# Designing a minibinder against a xylose isomerase-like TIM barrel protein

A polar protein surface poses a hard chemical problem. Its charged and hydrogen-bonding groups are already well served by water, and a binder has to compensate for the water it displaces. The target here, a xylose isomerase-like TIM barrel domain-containing protein from Bacillota, presented such a site, with acidic, basic and amide side chains mixed among a few hydrophobic ones across helices, strands and loops.

Target sequence: MTCKFGMPTLIEKDTILDNVILCNELELDFVELNMNLPYCMPDKNNPEKMLKLMEEYNINFTLHFPEEIDFGCFYDEIRHANILLFNNMAIWASKFRVEKINIHLNPGIYFTLPEEKVFVYDRHREIFIEKFIDSMIKIIDIAKPLGIKVCVENMKVHDFMEEAFRKMASIDDLYFTWDVGHDAMSNYKMKEIYLKNPHKVSHMHLHDYNGNSDHQILFEGIIPIKERIKFAEENNLTVVIETKTEEALRKSIKRL

Starting minibinder, 63 residues: MVQQIPRREIRRMTREEREENMEKLAQQARDYLREYLATGDEGALRRVRYALGQIGRLAAVKD

A model of the two together, with the target as the first chain:
């Protein structure tokens, strides 16, 4: 059993090509396109260009959907527009054989009260979960015929979000991204869910956590990195080494 | 479809495993080349290049 290791497109770079060159130099298997970056956008990167990069460098791509896109939004006009964006992006990605699209479960807005934060999605949890799951069913119906797995990533997990993940574990053709740094920041709340449902975990964002900040160099924090990699190998995951700079990425890869 | 072999797996393969995979990839490359020659499908030609790239990585391992 083995896994694939990749890197994200980096904010420090200017083109997809710059990232592919680094990916190849570091002997990684794929690049995860961060669609928040303008140089990754579909209108700048037709599928033919992407296929040529794959052939020349013998690498593949995964896709990180724009982080600000909220599939649980209460306004259906916005939520349906977000699903349309997913449709168009998934069609584009499928033309160069992207097999996984990573999305976030967004916690939404909150109010800072004197003694607590109050999340609107927590206060109205039943509505939020209903809207988000409706969106998941719709994007799965888009992605599955295209050969794409939808992978929902844990962020910093609150109780209402944990409930959403538990319900999503029973949805056929929906998968998870285990972000191990976010999970550590949440006292490993997601670990139990993922260990119970290993076949639902398809993707991993791997970085370390030093007790204060995530996205640390691998083996410089408190996360049991070897155990996370063993899980990824046993389940044939795609693993993104999600450090934020080229320097940190190089240091992390040396320790693998 | 030409399956990607992870770089870390290539390093852990035995010589016999690498040779078996090179043979399999060579057959895939021949099949896609025949498809390209019959149809002109540029996608098939790209798959030939991808398979040859993986053969090159397997062949580069030093025992």

All structures and binding effects described here were predicted by computation, and none was measured experimentally. At each step, a script edited the best design so far, called the template. Edits always refer to binder residues.

## Step 1: P6I+Y50I

Under P6I+Y50I, interaction with the target was predicted to be disfavoured. In the template, the binder's loop residue P6 rested against target T2, C3 and K4. Binder Y50, in helix 3, lay against target M54 and N58, hydrogen-bonded to N60, and bonded to N58 through its backbone. Isoleucine offers neither proline's rigidity nor tyrosine's ring and hydroxyl. The variant could not be placed reliably on the target, and neither edit could be blamed individually.

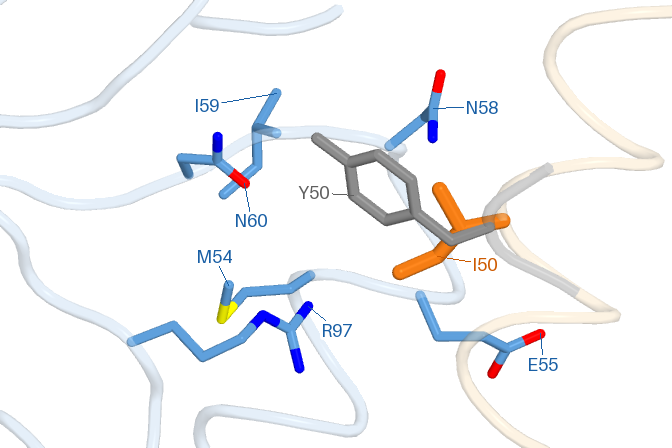
Y50I is laid onto the earlier design's pose, with the old side chain gray, the new one orange, and target residues including M54, N58 and N60 blue. Only one of the repeated predictions is pictured each time, with dashes for its possible hydrogen bonds; some don't hold up in repeat predictions, and the text doesn't count them.

## Step 2: Q4M

With Q4M, the binder likely ranked below the template. Q4, in the binder's N-terminal loop, had hydrogen-bonded to target K4, N60 and the backbone of D29. Methionine is similar in size but lacks the amide, so polar bonding probably mattered more here than filling space. Its own contacts remained uncertain.

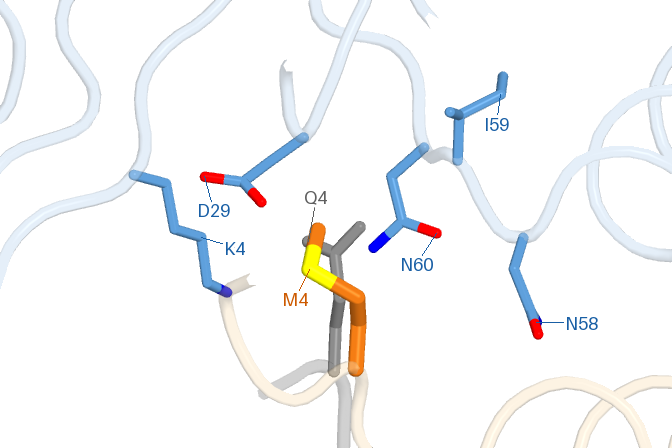
Q4M is shown with target K4, D29 and N60.

## Step 3: R49I

For R49I, the predicted strength of binding shrank. Binder R49, in helix 3, had packed against target E55 and formed a salt bridge with it. No dependable complex emerged for the variant, but a short, uncharged isoleucine cannot pair with a carboxylate, which plausibly explained the loss.

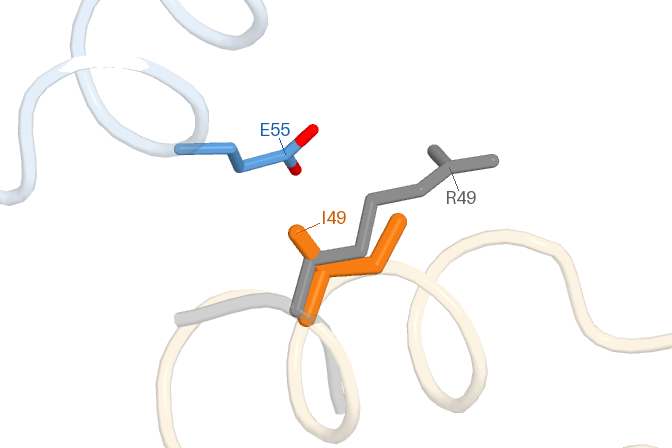
R49I is shown beside target E55.

## Step 4: Q4S+R7V

Q4S+R7V was flagged for a possible loss of predicted affinity. Binder R7, in helix 1, had hydrogen-bonded to target N24, lain along E27 and bonded to D29 through its backbone. Valine has no polar side chain to offer, and serine was probably too short to span Q4's partners. The variant's placement was unresolved, and the two effects could not be separated.

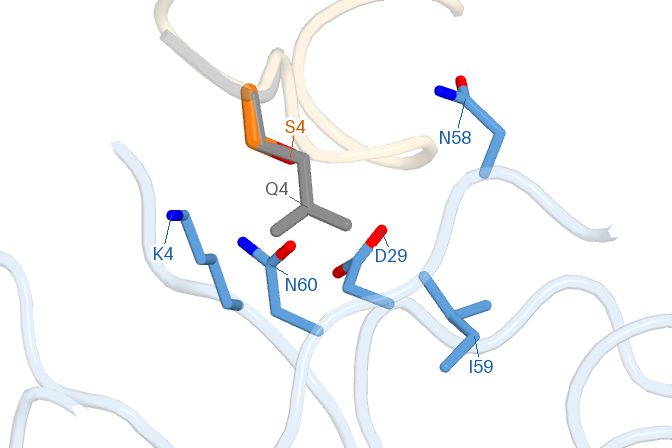
Q4S is overlaid on the earlier design's pose near target K4, D29 and N60.

## Step 5: R11K

Under R11K, the modelled interaction was disfavoured. Binder R11, in helix 1, had formed a salt bridge with target E27. Lysine kept the charge, yet gave no trustworthy bound arrangement. This suggested that the pairing also depended on arginine's longer reach or its flat guanidinium group, which can engage both oxygens of a carboxylate.

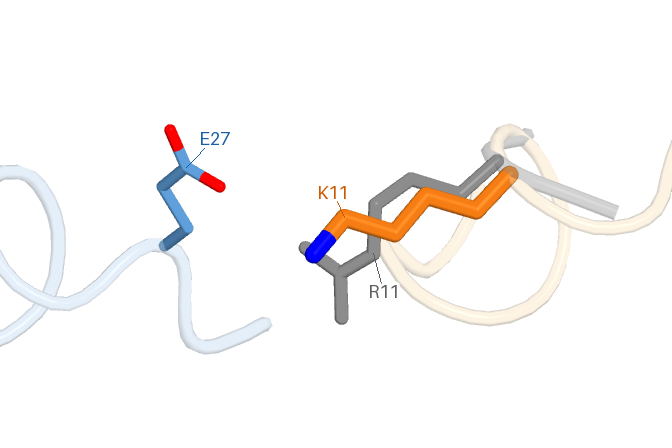
R11K is overlaid on the earlier design's pose beside target E27.

## Step 6: Y50S

With Y50S, the binder was expected to rank below the template. Serine retained a hydroxyl but removed the ring that had covered target M54 and N58. Although the new contacts could not be determined, so small a residue was unlikely to preserve that packing or reach target N60.

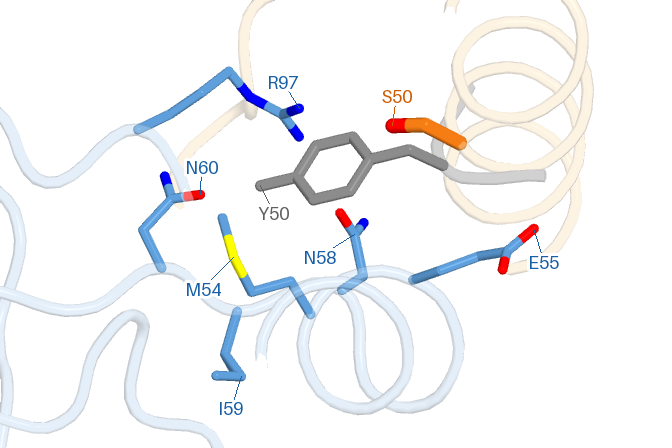
Y50S is shown with target M54, N58 and N60.

## Step 7: Y50W+R57A

For Y50W+R57A, the computed strength of binding stayed about the same, and the template was retained. Binder W50 packed against target M54, N58 and N60 but lost tyrosine's hydrogen bonds. Farther along helix 3, binder R57 had bonded to the backbone of target Y57 and leaned on N58, whereas alanine only grazed N58.

Elsewhere, binder R7 gained hydrogen bonds to the backbones of target L28 and Y57, while binder R8 lost contact with target L256. Gains and losses may have cancelled.

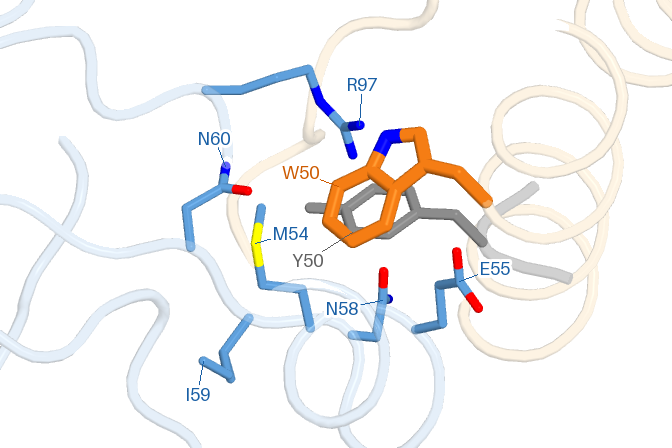
Y50W is shown with target M54, N58 and N60.

## Step 8: Y50W

Y50W alone was flagged for a possible drop in predicted affinity. With binder R57 still present, the tryptophan variant had no well-defined position on the target, so an aromatic ring was apparently not sufficient. Comparison with step 7 suggested that R57A had offset the cost of tryptophan, a reminder that a neutral pair can conceal opposing effects.

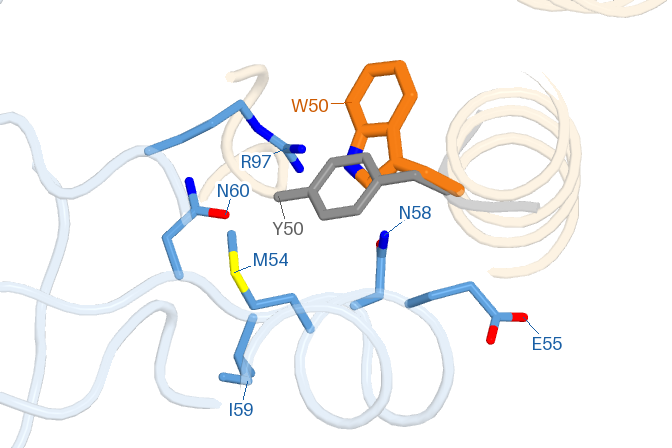
Y50W is overlaid on the earlier design's pose near target M54, N58 and N60.

## Step 9: G53E

Under G53E, association was predicted to be disfavoured. Binder G53, in helix 3, had made only glancing contact with target N58. Glutamate added bulk and negative charge near a stretch containing target E55 and E56. Crowding and repulsion were both plausible, but there was no reliable structure to distinguish them.

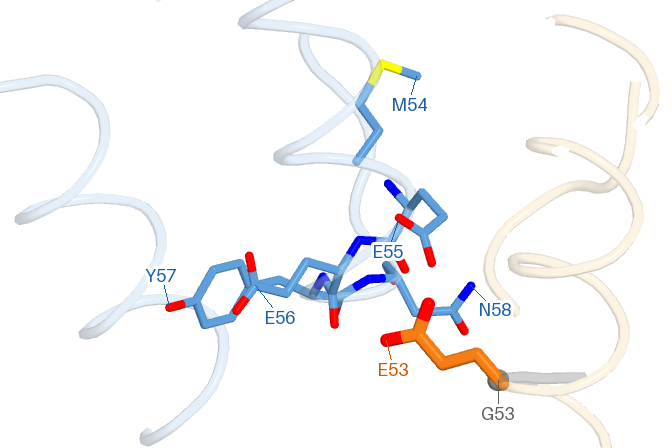
G53E is overlaid on the earlier design's pose near target E55, E56 and N58.

## Step 10: R49H

With R49H, the binder likely fell below the template, which was still the starting design. The variant's geometry was uncertain, but histidine is shorter than arginine and mostly uncharged at neutral pH. Like R49I, it pointed to the value of the salt bridge with target E55.

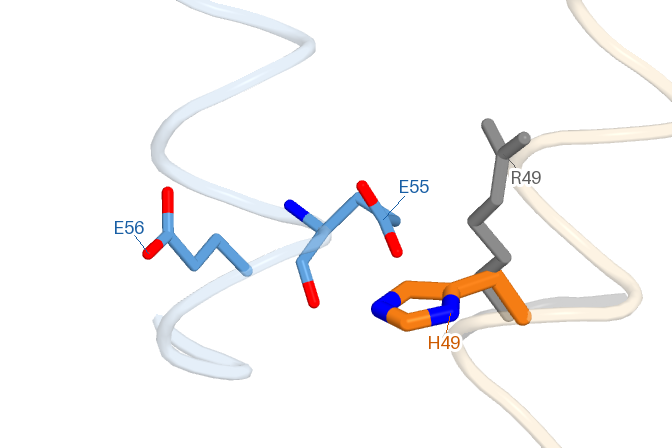
R49H is overlaid on the earlier design's pose beside target E55 and E56.

## Step 11: R46H

For R46H, the predicted strength of binding grew, and the variant became the template. Binder R46, in helix 3, had formed a salt bridge with target E48. Histidine instead hydrogen-bonded to target E48 and E55 and packed against both, as well as L51. Binder R7 also gained a bond to the backbone of target Y57, and binder R47 settled against target R97.

The compact ring seemed to suit this patch by combining polar bonds with close packing. The same substitution thus had opposite effects at positions one helical turn apart.

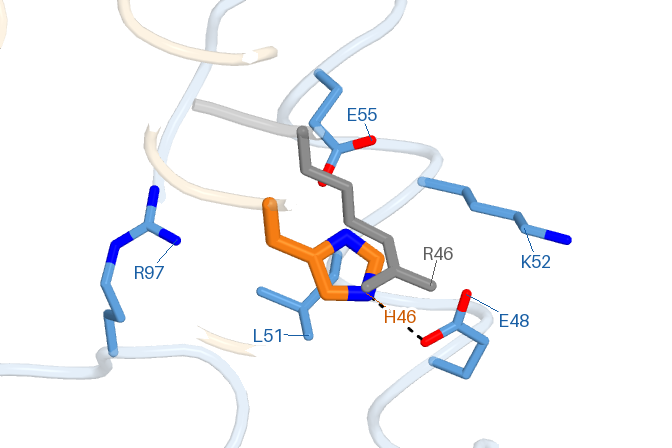
R46H is shown with target E48, L51 and E55.

## Step 12: R11A

R11A was flagged for a large loss of predicted affinity and was discarded. Alanine removed the group that paired with target E27, and the complex could no longer be modelled with confidence. Together with R11K, this suggested that both the charge and the shape of arginine mattered.

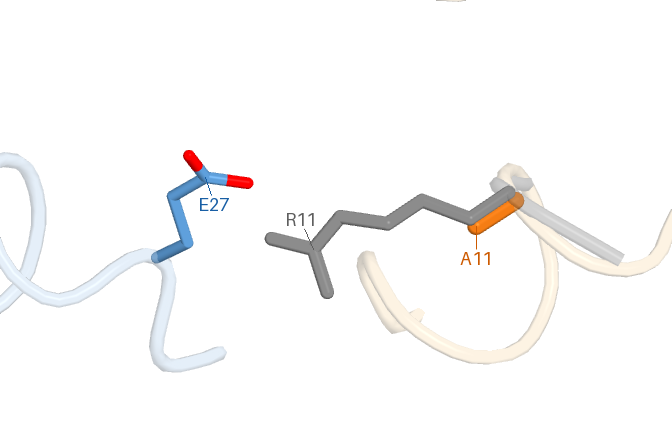
R11A is overlaid on the earlier design's pose beside target E27.

## Step 13: R57L

Under R57L, the modelled interaction was favoured, and the edit joined R46H in the template. Binder R57 had by then been hydrogen-bonding to target N24 while resting on N58. Leucine kept only the packing. Binder R7 also lost a bond to the backbone of target N24, and binder R47 lost its packing against target R97.

These contacts did not explain the gain. Leucine may have covered target N58 at a lower cost in flexibility and desolvation, which would fit the earlier hint that this arginine was dispensable.

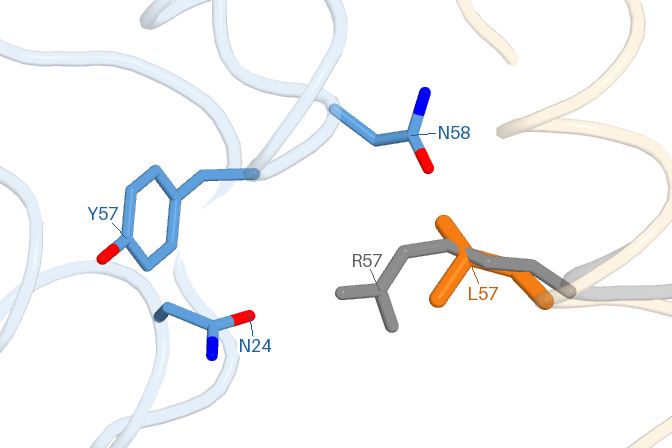
R57L is shown with target N24, Y57 and N58.

## Step 14: R47Q

With R47Q, the binder likely ranked above the template, and the edit was carried forward. Binder R47, in helix 3, had held its positive charge close to that of target R97. Neutral glutamine only brushed that residue, and binder M1 now packed against it. Relief of charge repulsion was the simplest interpretation.

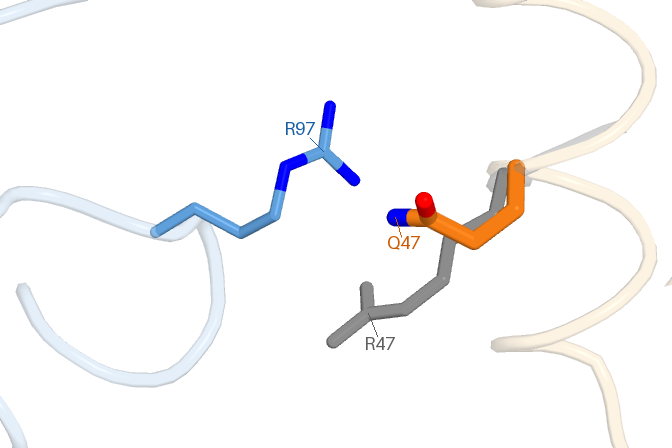
R47Q is shown beside target R97.

## Step 15: G53L+Q54L

For G53L+Q54L, the computed strength of binding shrank sharply, and neither edit was kept. In helix 3, binder G53 had lightly touched target N58, and the backbone of binder Q54 had hydrogen-bonded to it. No credible binding arrangement was found for the variant. Added bulk may have prevented the helix from approaching closely, consistent with G53E, although Q54L could also have contributed.

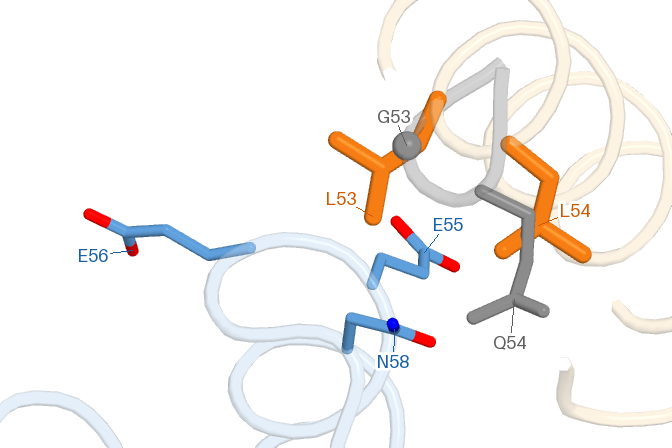
G53L+Q54L is shown with target E55, E56 and N58.

## Step 16: P6S+E42R

P6S+E42R was flagged for a possible gain in predicted affinity, and both edits entered the template. Binder P6 had packed against target K4, whereas serine only skimmed T2, C3, K4 and D29. Binder position 42, in helix 3, made no persistent target contact before or after.

The new bonds appeared elsewhere. The backbones of binder V2 and Q4 bonded to target R97 and K4, respectively, and binder H46 exchanged its hydrogen bond to target E48 for one to R97. Binder Y50 lost its packing against target N58. A more flexible loop may have settled better, but E42R also changed the overall charge, and neither edit was tested alone.

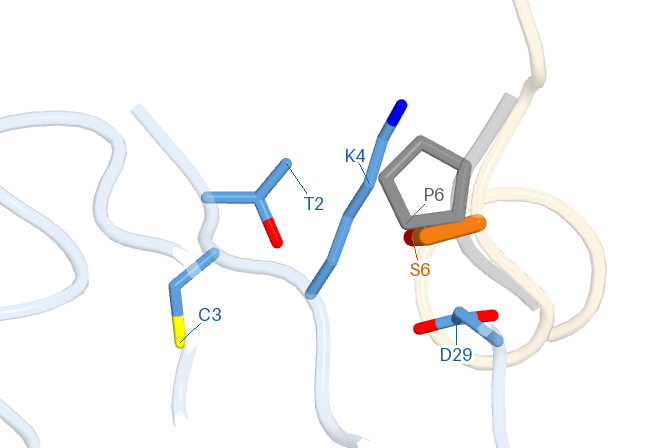
P6S is shown with target T2, C3, K4 and D29.

## The design with P6S+E42R+R46H+R47Q+R57L

The best design in the series carried these five edits and ranked far above the start in predicted binding, with a confidently modelled interface.

Final sequence: MVQQISRREIRRMTREEREENMEKLAQQARDYLREYLATGDRGALHQVRYALGQIGLLAAVKD

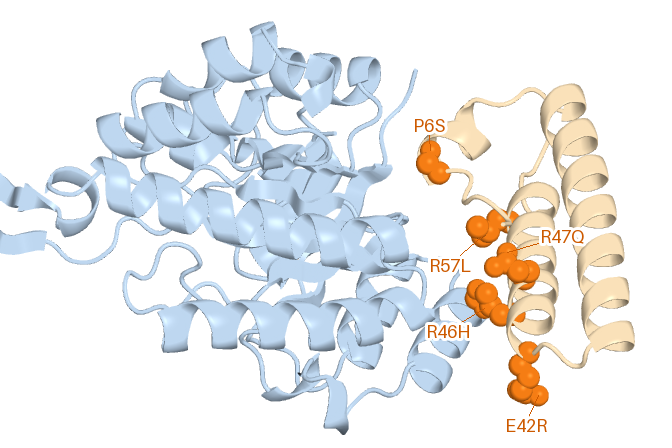
The whole final complex is shown with the target pale blue, the binder pale orange, and side chains that differ from the start as orange spheres.

## What the predictions favoured

Near the binder's N-terminus, the predictions favoured long polar side chains. Q4 supplied an amide among target K4, D29 and N60, and R11 paired with target E27, where even lysine fell short. Binder R7 linked target N24, D29 and Y57, although it was never edited alone.

Along helix 3, they favoured a compact polar ring at position 46 against target L51, E55 and R97, arginine at 49 for target E55, and tyrosine at 50 for target M54 and N60. Neutral glutamine suited position 47, and leucine at 57 covered target N58, which also bonded to the backbones of binder G53 and Q54. Serine at 6 and arginine at 42 were supported only as a pair.

The changes to avoid, by these predictions, were removing the amide at binder position 4, shortening the arginines at 11 and 49, replacing the tyrosine at 50, adding bulk at 53, and placing a positive charge at 47 beside target R97.